The surface covered by the binder ran across helices, strands and loops of a winged helix-turn-helix transcriptional regulator from Methanobrevibacter sp., and mixed aromatic and aliphatic side chains with charged ones. The binder was a nanobody (VHH) of 117 residues, and both chains are numbered sequentially.

Target sequence: MNVNTQLNNFPIDNVVQLIRKKWVVQIINDLFFGKTRFHEFKENRPKLSNRVLSSCLKDMEENGLINRIVDRYDKKNVRYYLTEKGQALNKIIYEMAIFSVDNENYTDQTKTELKSVFREKLL

Starting nanobody: QVQLVESGGGLVQPGGSLRLSCAASRSTLKIIMMGWYRQAPGKERESVASHNNFGNTDYADSVKGRFTISRDNAKNTVYLQMNSLKPEDTAVYYCTTLLDGARELSWGQGTQVTVSS

Backbone model:
């Protein structure tokens, strides 16, 4: 196996296909912060419809990023958890968050607090 | 496959405390989440608490503020500290786990908790 051949096959495309769908990155971040339920992913996201969220979660499950658990004893309690593969995206989500914090007009105190939270949850 | 062994159940008076433990055997698959369900006599089994790999916890509304789940990753053990116990907390408590890639929870045998005068 030749490393140069592997580089020429655009290995970064593999991760792009995992996260390129709208809302996937945001939902992965929510999962790292402990959200597990459908309605929780919609909080503060008025543009995220039920249909779009359902499609996003289905895609994430099919790509092996999340487990979807249907509770036979409480059928209203459907929950989503990151798989080991999904958890391996933690540093990518972290760096995206740091980039965002550094490019917004937060106070220095707020930047420090936000970065501390992301480090605790993702690292 | 994973085997789950619960302990710590028993009889306690209202207002008392108990601590449940659940040890998971070694598994070839990673344990993504550990948690607790309970089943009271004549009622359906219900979720009580869960703890994932990143330290996030979730609780049923009926136990928030009274129960605390914690996890010792080195021992593959989850704990449920139950304070301010009420007669309605009387149930068989089941340890559960979610293995990586699984679509269903794995279940322990259960431990009886009885809250009675």
């Amino acid at each position: 196996m030749n490393v140069n051949t592997q580089l020429n096959n655009f290995p970064i495309d593999n991760v792009v296909q995992l996260i390129r769908k709208k809302w996937v990155v945001q939902i992965i971040n929510d999962l790292f912060f402990g959200k597990t339920r459908f309605h929780e992913f919609k909080e503060n996201r008025p543009k995220l419809s039920n249909r779009v969220l359902s499609s996003c979660l289905k895609d994430m499950e099919e790509n092996g990023l999340i487990n979807r658990i249907v509770d036979r004893y409480d059928k209203k309690n459907v929950r989503y958890y990151l798989t080991e593969k999904g958890q391996a995206l933690n540093k990518i989500i972290y760096e995206m968050a740091i980039f965002s914090v550094d490019n917004e007009n937060y106070t220095d105190q707020t930047k420090t607090e936000l970065k501390s939270v992301f480090r605790e949850k993702l690292l | 496959q994973v085997q789950l062994v619960e302990s710590g159940g028993g009889l306690v008076q209202p207002g008392g405390s108990l601590r449940l433990s659940c040890a998971a055997s070694r598994s070839t698959l990673k344990i993504i989440m550990m948690g607790w369900y309970r089943q009271a006599p004549g009622k359906e089994r219900e979720s009580v608490a869960s703890h994932n790999n990143f330290g996030n916890t979730d609780y049923a509304d009926s136990v928030k503020g009274r129960f605390t789940i914690s996890r010792d990753n080195a021992k593959n053990t989850v704990y449920l500290q139950m304070n301010s116990l009420k007669p309605e907390d009387t149930a068989v408590y089941y340890c559960t786990t979610l293995l990586d890639g699984a679509r269903e929870l794995s279940w322990g045998q259960g431990t009886q908790v009885t809250v009675s005068s």

In the starting design, CDR1 lay against target Y81, T83 and E84, while CDR2 reached F32, Q87 and K121. CDR3 crossed target N67 and I69, and the framework met the loop bearing D71 and Y73. Every structure and every effect on binding described here was computed, and none was measured. Each step mutated the baseline, meaning the best design up to that point.

## Step 1: positions 53 and 98

With N to D at position 53 and L to D at position 98, predicted binding was far weaker than for the baseline. Binder N53 had only grazed target Q87, whereas L98 had packed against target N67, I69 and Y81. The variant could not be placed reliably. A carboxylate plausibly suited that largely nonpolar patch poorly, although the mutations were not separated.

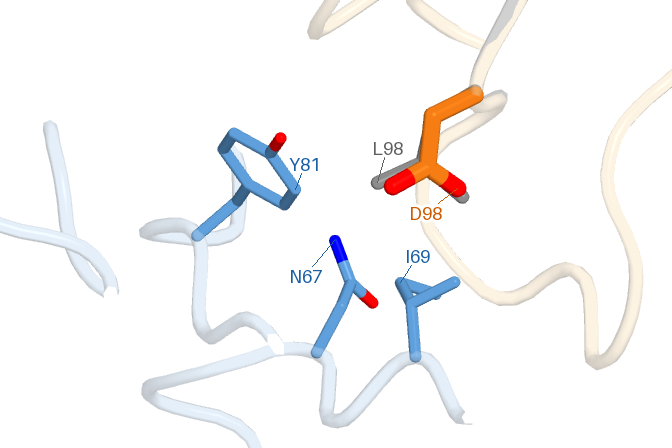
L to D at position 98 near target N67, I69 and Y81, with the variant laid onto the earlier pose (old side chain gray, new orange, target residues blue). Only one of the repeated predictions is pictured each time, with dashes for its possible hydrogen bonds; some don't hold up in repeat predictions, and the text doesn't count them.

## Step 2: positions 30 and 100

The binder carrying K to E at position 30 and D to G at position 100 showed a large loss of predicted affinity. Both original residues had rested on target E84, and D100 had also hydrogen-bonded to its backbone. No dependable pose emerged. Placing a new acid near E84 and removing the bonding side chain could each have contributed.

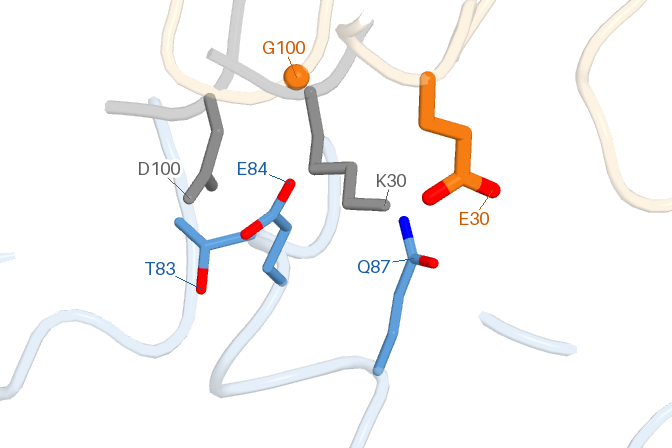
D to G at position 100 and K to E at position 30, with target T83, E84 and Q87.

## Step 3: positions 30 and 104

Mutating K to S at position 30 and E to D at position 104 gave a probable improvement in binding. Binder S30 kept the packing against target E84 and added a hydrogen bond, as a hydroxyl readily can with an acid. The shorter D104 lost the salt bridge to target R72 in this model and merely brushed I69. The new bond may explain the gain, but neither mutation was tested alone. Both entered the baseline.

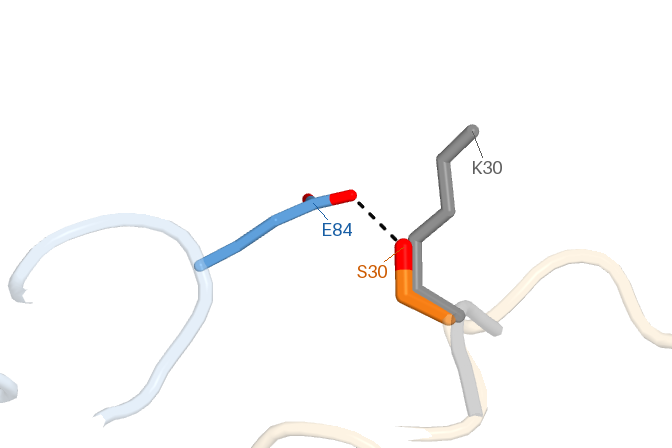
K to S at position 30, beside target E84.

## Step 4: positions 101 and 104

Had G to E at position 101 and D to G at position 104 been made, binding would probably have been severely compromised. The backbone hydrogen bond from binder G101 to target N67 disappeared, and position 104 remained marginal. Binder I32 left target T83, and W107 replaced Y37 against target D71. Removing one glycine and introducing another may have altered the shape that CDR3 preferred.

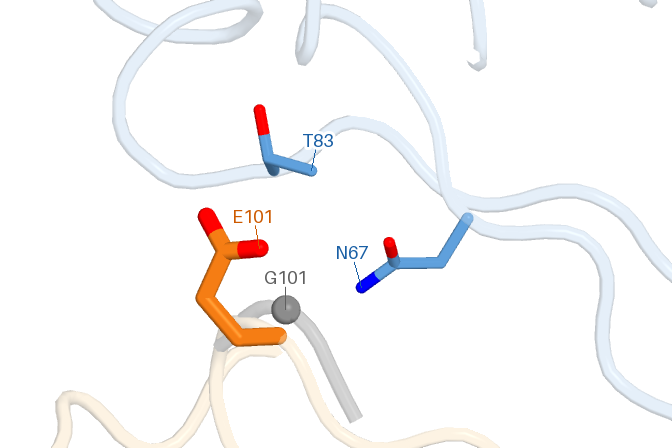
G to E at position 101, with target N67 and T83.

## Step 5: position 56

Introducing N to T at position 56 produced a steep decline in predicted binding. Binder N56 had hydrogen-bonded to target K121 and the backbone of F32 while packing on G34. With threonine, the model found no convincing arrangement. The shorter, branched side chain presumably could not span partners that an amide, being both donor and acceptor, had served together.

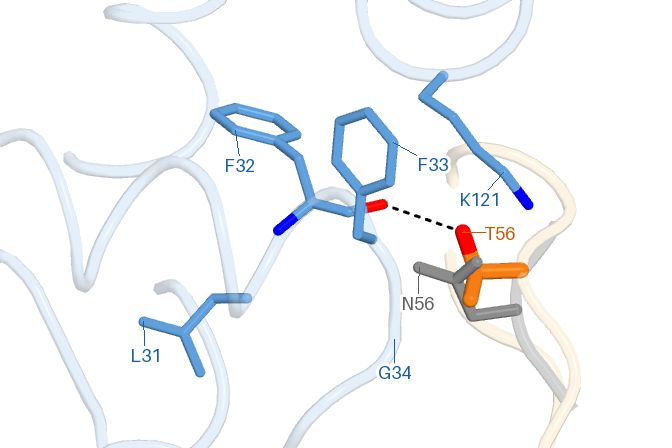
N to T at position 56, among target L31, F32, F33, G34 and K121.

## Step 6: position 52

The mutation N to D at position 52 probably made a better binder. Binder N52 had no persistent contact, and D52 only skimmed target L31 and G34. Nearby, binder F54 gained a backbone hydrogen bond to target K121 and N56 settled against target F33, although F54 left target L82 and CDR3 lost contacts with N67. The benefit therefore seemed indirect, perhaps arising from the positioning of CDR2. D52 was carried forward.

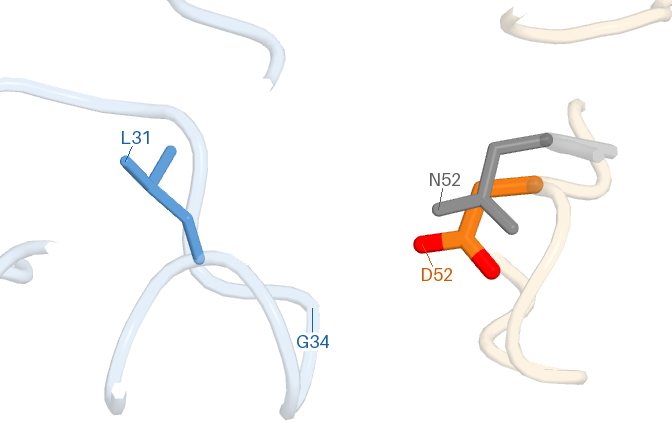
N to D at position 52, near target L31 and G34.

## Step 7: position 53

With N to Q at position 53, modelled binding was weaker than for the baseline. Binder N53 by now formed a hydrogen bond to target Q87. Glutamine retained it and added packing on the same residue, and further contacts appeared elsewhere. The contacts thus did not explain the loss.

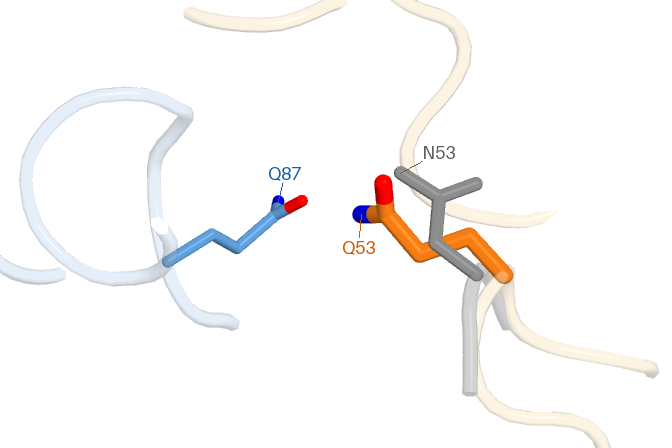
N to Q at position 53, beside target Q87.

## Step 8: position 53

Relative to the baseline, the binder carrying N to R at position 53 lost much of its predicted affinity. Arginine also kept the hydrogen bond to target Q87 and packed against it, while binder I32 moved from target T83 to Y81. Together with the glutamine result, this suggested that longer side chains fitted less well even when they preserved the bond.

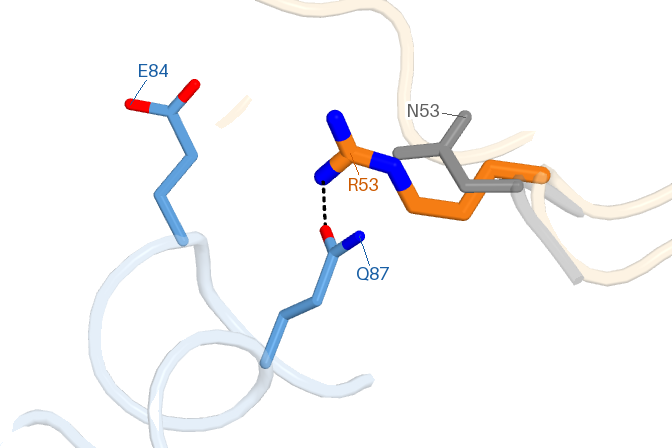
N to R at position 53, with target E84 and Q87.

## Step 9: positions 33 and 100

Mutating M to T at position 33 and D to A at position 100 led to a probable large impairment of binding. Binder T33 still packed on target Y81. A100 still touched target E84 but could not hydrogen-bond to its backbone, and binder I32 again left target T83. Relieving the like-charge pairing with E84 was evidently insufficient, though the threonine may have shared the blame.

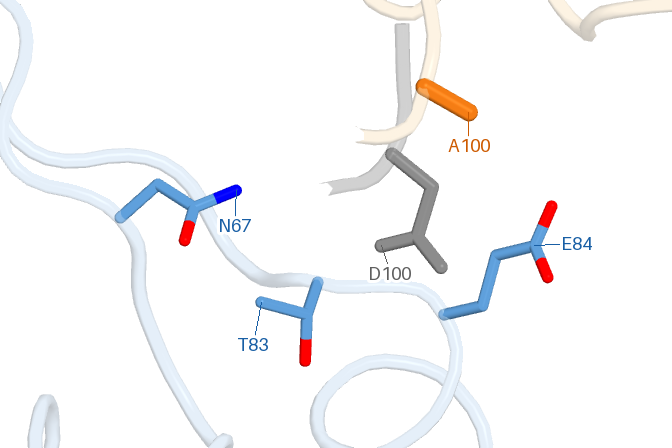
D to A at position 100, with target N67, T83 and E84.

## Step 10: positions 33 and 54

If M to F at position 33 and F to Y at position 54 were introduced, binding was expected to suffer greatly. Binder M33 had packed on target Y81, and F54 on target F32 and Q87. The variant had no trustworthy pose. Either a rigid ring at 33 or an added hydroxyl at 54 might have crowded the interface.

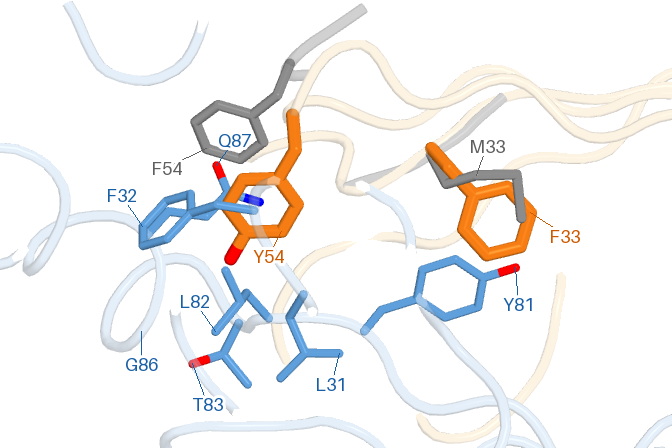
F to Y at position 54 and M to F at position 33, laid onto the earlier pose near target F32, Y81 and Q87.

## Step 11: positions 33 and 102

Introducing M to L at position 33 and A to N at position 102 brought an improvement in computed binding. Binder L33 packed on target Y81 as methionine had, and N102, like alanine, scarcely reached target N67 and I69. Binder R45 lost a hydrogen bond to target Y73. The less flexible leucine may have suited the aromatic ring, but the contacts did not account for the gain or assign it to either mutation. Both joined the baseline.

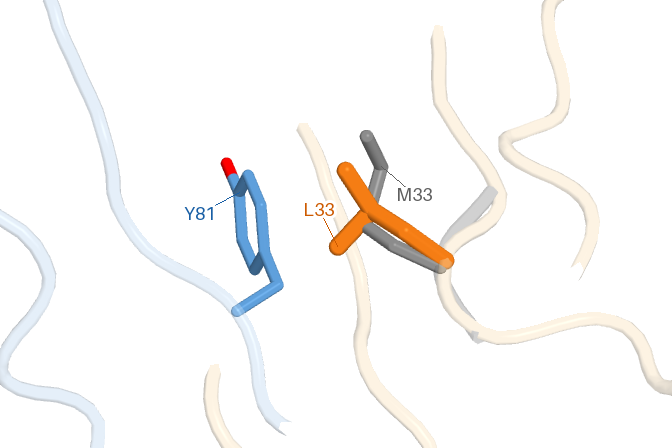
M to L at position 33, against target Y81.

## Step 12: position 52

The mutation D to E at position 52 probably made a worse binder. Binder D52 had lain at the edge of target L31, whereas the longer glutamate packed on target Y81. Binder F54 also gained contact with target N90. Because the charge was unchanged, the loss seemed to reflect where the carboxylate was held.

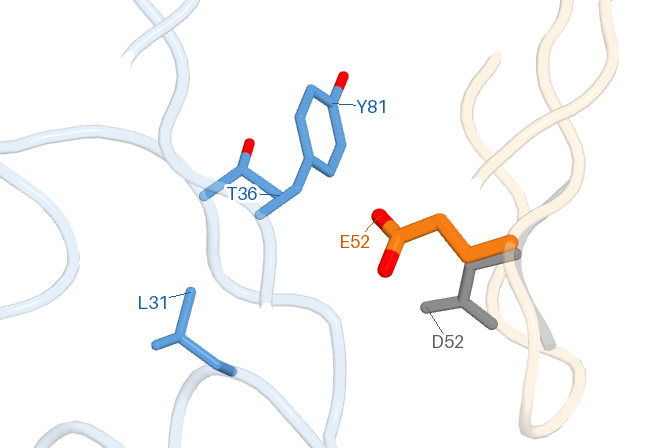
D to E at position 52, with target L31, T36 and Y81.

## Step 13: positions 54 and 55

With F to L at position 54 and G to D at position 55, predicted binding fell below that of the baseline. Binder L54 still packed on target F32 and Q87, but its backbone no longer bonded to K121. D55 did not pair with that lysine, which glycine had lightly touched, and binder N56 left target F33. Either mutation could have loosened CDR2.

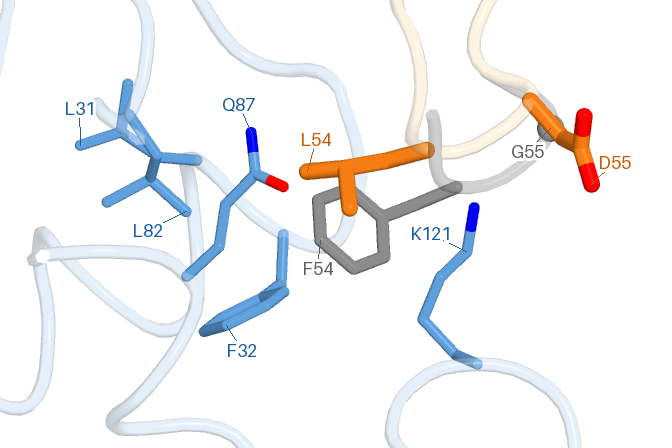
F to L at position 54 and G to D at position 55, near target F32, Q87 and K121.

## Step 14: position 98

The binder carrying L to I at position 98 showed a loss of predicted affinity. Isoleucine packed on target I69 and Y81 just as leucine had, so the contacts offered no clear cause. Branching closer to the backbone may have matched this patch less well.

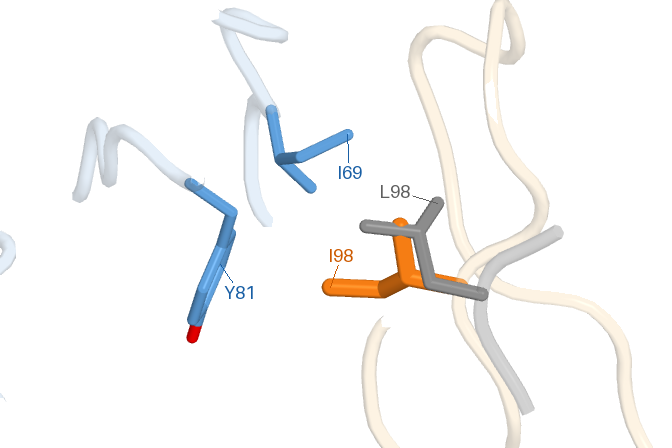
L to I at position 98, against target I69 and Y81.

## Step 15: position 52

Mutating D to V at position 52 caused a probable large impairment of binding. Like glutamate, valine packed on target Y81, which the binder's aspartate had not done. Since D had outperformed N, E and V, both short reach and negative charge appeared to matter here.

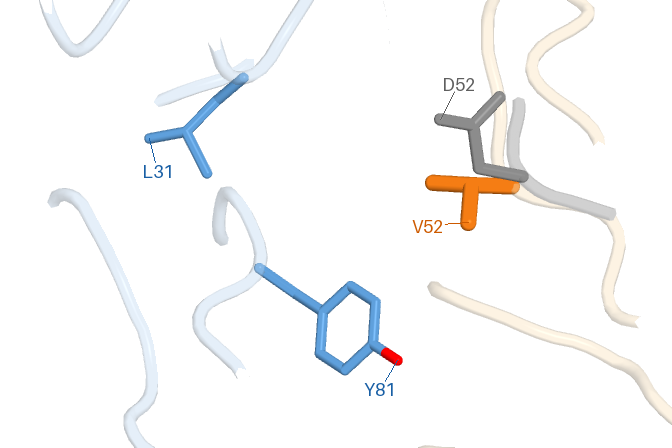
D to V at position 52, with target L31 and Y81.

## Step 16: positions 33 and 100

Had L to D at position 33 and D to G at position 100 been made, binding would probably have been much poorer. The nanobody adopted a different pose. Binder D33 had no lasting contact where leucine had packed on target Y81, and G100 lost the bond to target E84, only glancing off Y81 and L82. Either loss might have released the original pose.

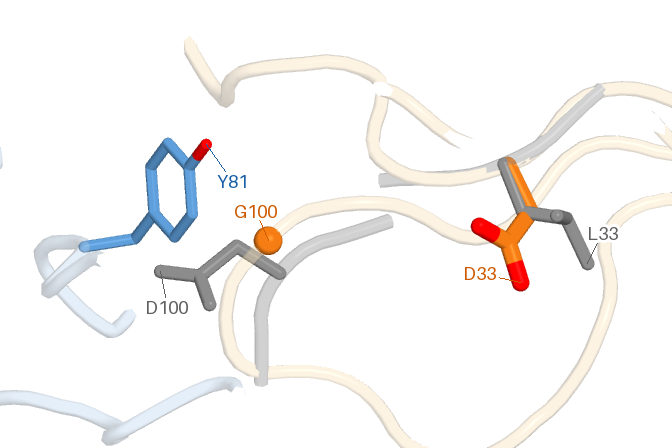
D to G at position 100 and L to D at position 33 near target Y81, with the old binder laid onto the new pose.

## Step 17: position 54

Introducing F to L at position 54 alone gave a decline in predicted binding. As in step 13, packing on target F32 and Q87 persisted, while the backbone bond to target K121 and the contact of binder N56 with target F33 were lost. Leucine was therefore sufficient to cause these changes, suggesting that the aromatic ring helped to seat CDR2.

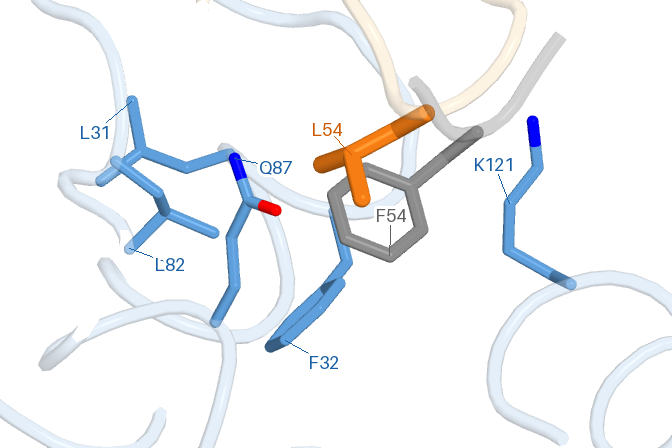
F to L at position 54, near target F32, Q87 and K121.

## Step 18: positions 98 and 103

The mutations L to K at position 98 and R to E at position 103 probably made a far worse binder. Binder K98 kept contact with target I69 but lost Y81. Reversing the charge at 103 abolished the salt bridge to target E61 and left no stable partner. Both changes were plausibly harmful, though their shares were unresolved.

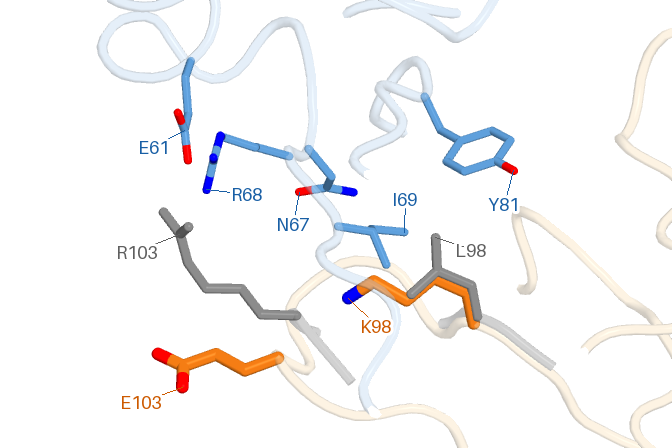
L to K at position 98 and R to E at position 103, with target E61, I69 and Y81.

## The final design and the preferences of the target

The best design came from step 11 and was predicted to bind far better than the start, with a confidently modelled interface. It carried S30, L33, D52, N102 and D104, the last forming a salt bridge with target R72 in the final model.

Final nanobody: QVQLVESGGGLVQPGGSLRLSCAASRSTLSIILMGWYRQAPGKERESVASHDNFGNTDYADSVKGRFTISRDNAKNTVYLQMNSLKPEDTAVYYCTTLLDGNRDLSWGQGTQVTVSS

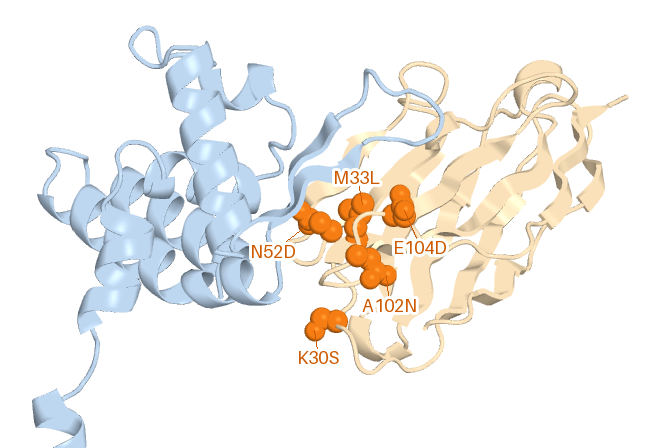
The final complex, with the target pale blue, the binder pale orange and the side chains that differ from the start as orange spheres.

The predictions favored aliphatic packing on target Y81 and I69, supplied by leucines at binder positions 33 and 98. In CDR2 they favored phenylalanine at 54 against target F32, asparagine at 56 bonding to target K121 and the F32 backbone, asparagine at 53 facing target Q87, and a short acid at 52 despite its minimal contact. At target E84, the preferred design offered hydrogen bonds from binder S30 and D100, although both positions were varied only alongside other mutations. Binder R103 paired with target E61, while the unvaried D58, Y37 and W107 met target R79, D71 and Y73, respectively.

The predictions disfavored longer side chains at binder positions 52 and 53, and side chains branched near the backbone at 52, 56 and 98. Less directly, they argued against charges at 33 or 98, removal of D100 or G101, and charge reversal at 103. Additional contacts often accompanied weaker predicted binding, so this surface appeared to reward side chains of precisely fitting length and shape.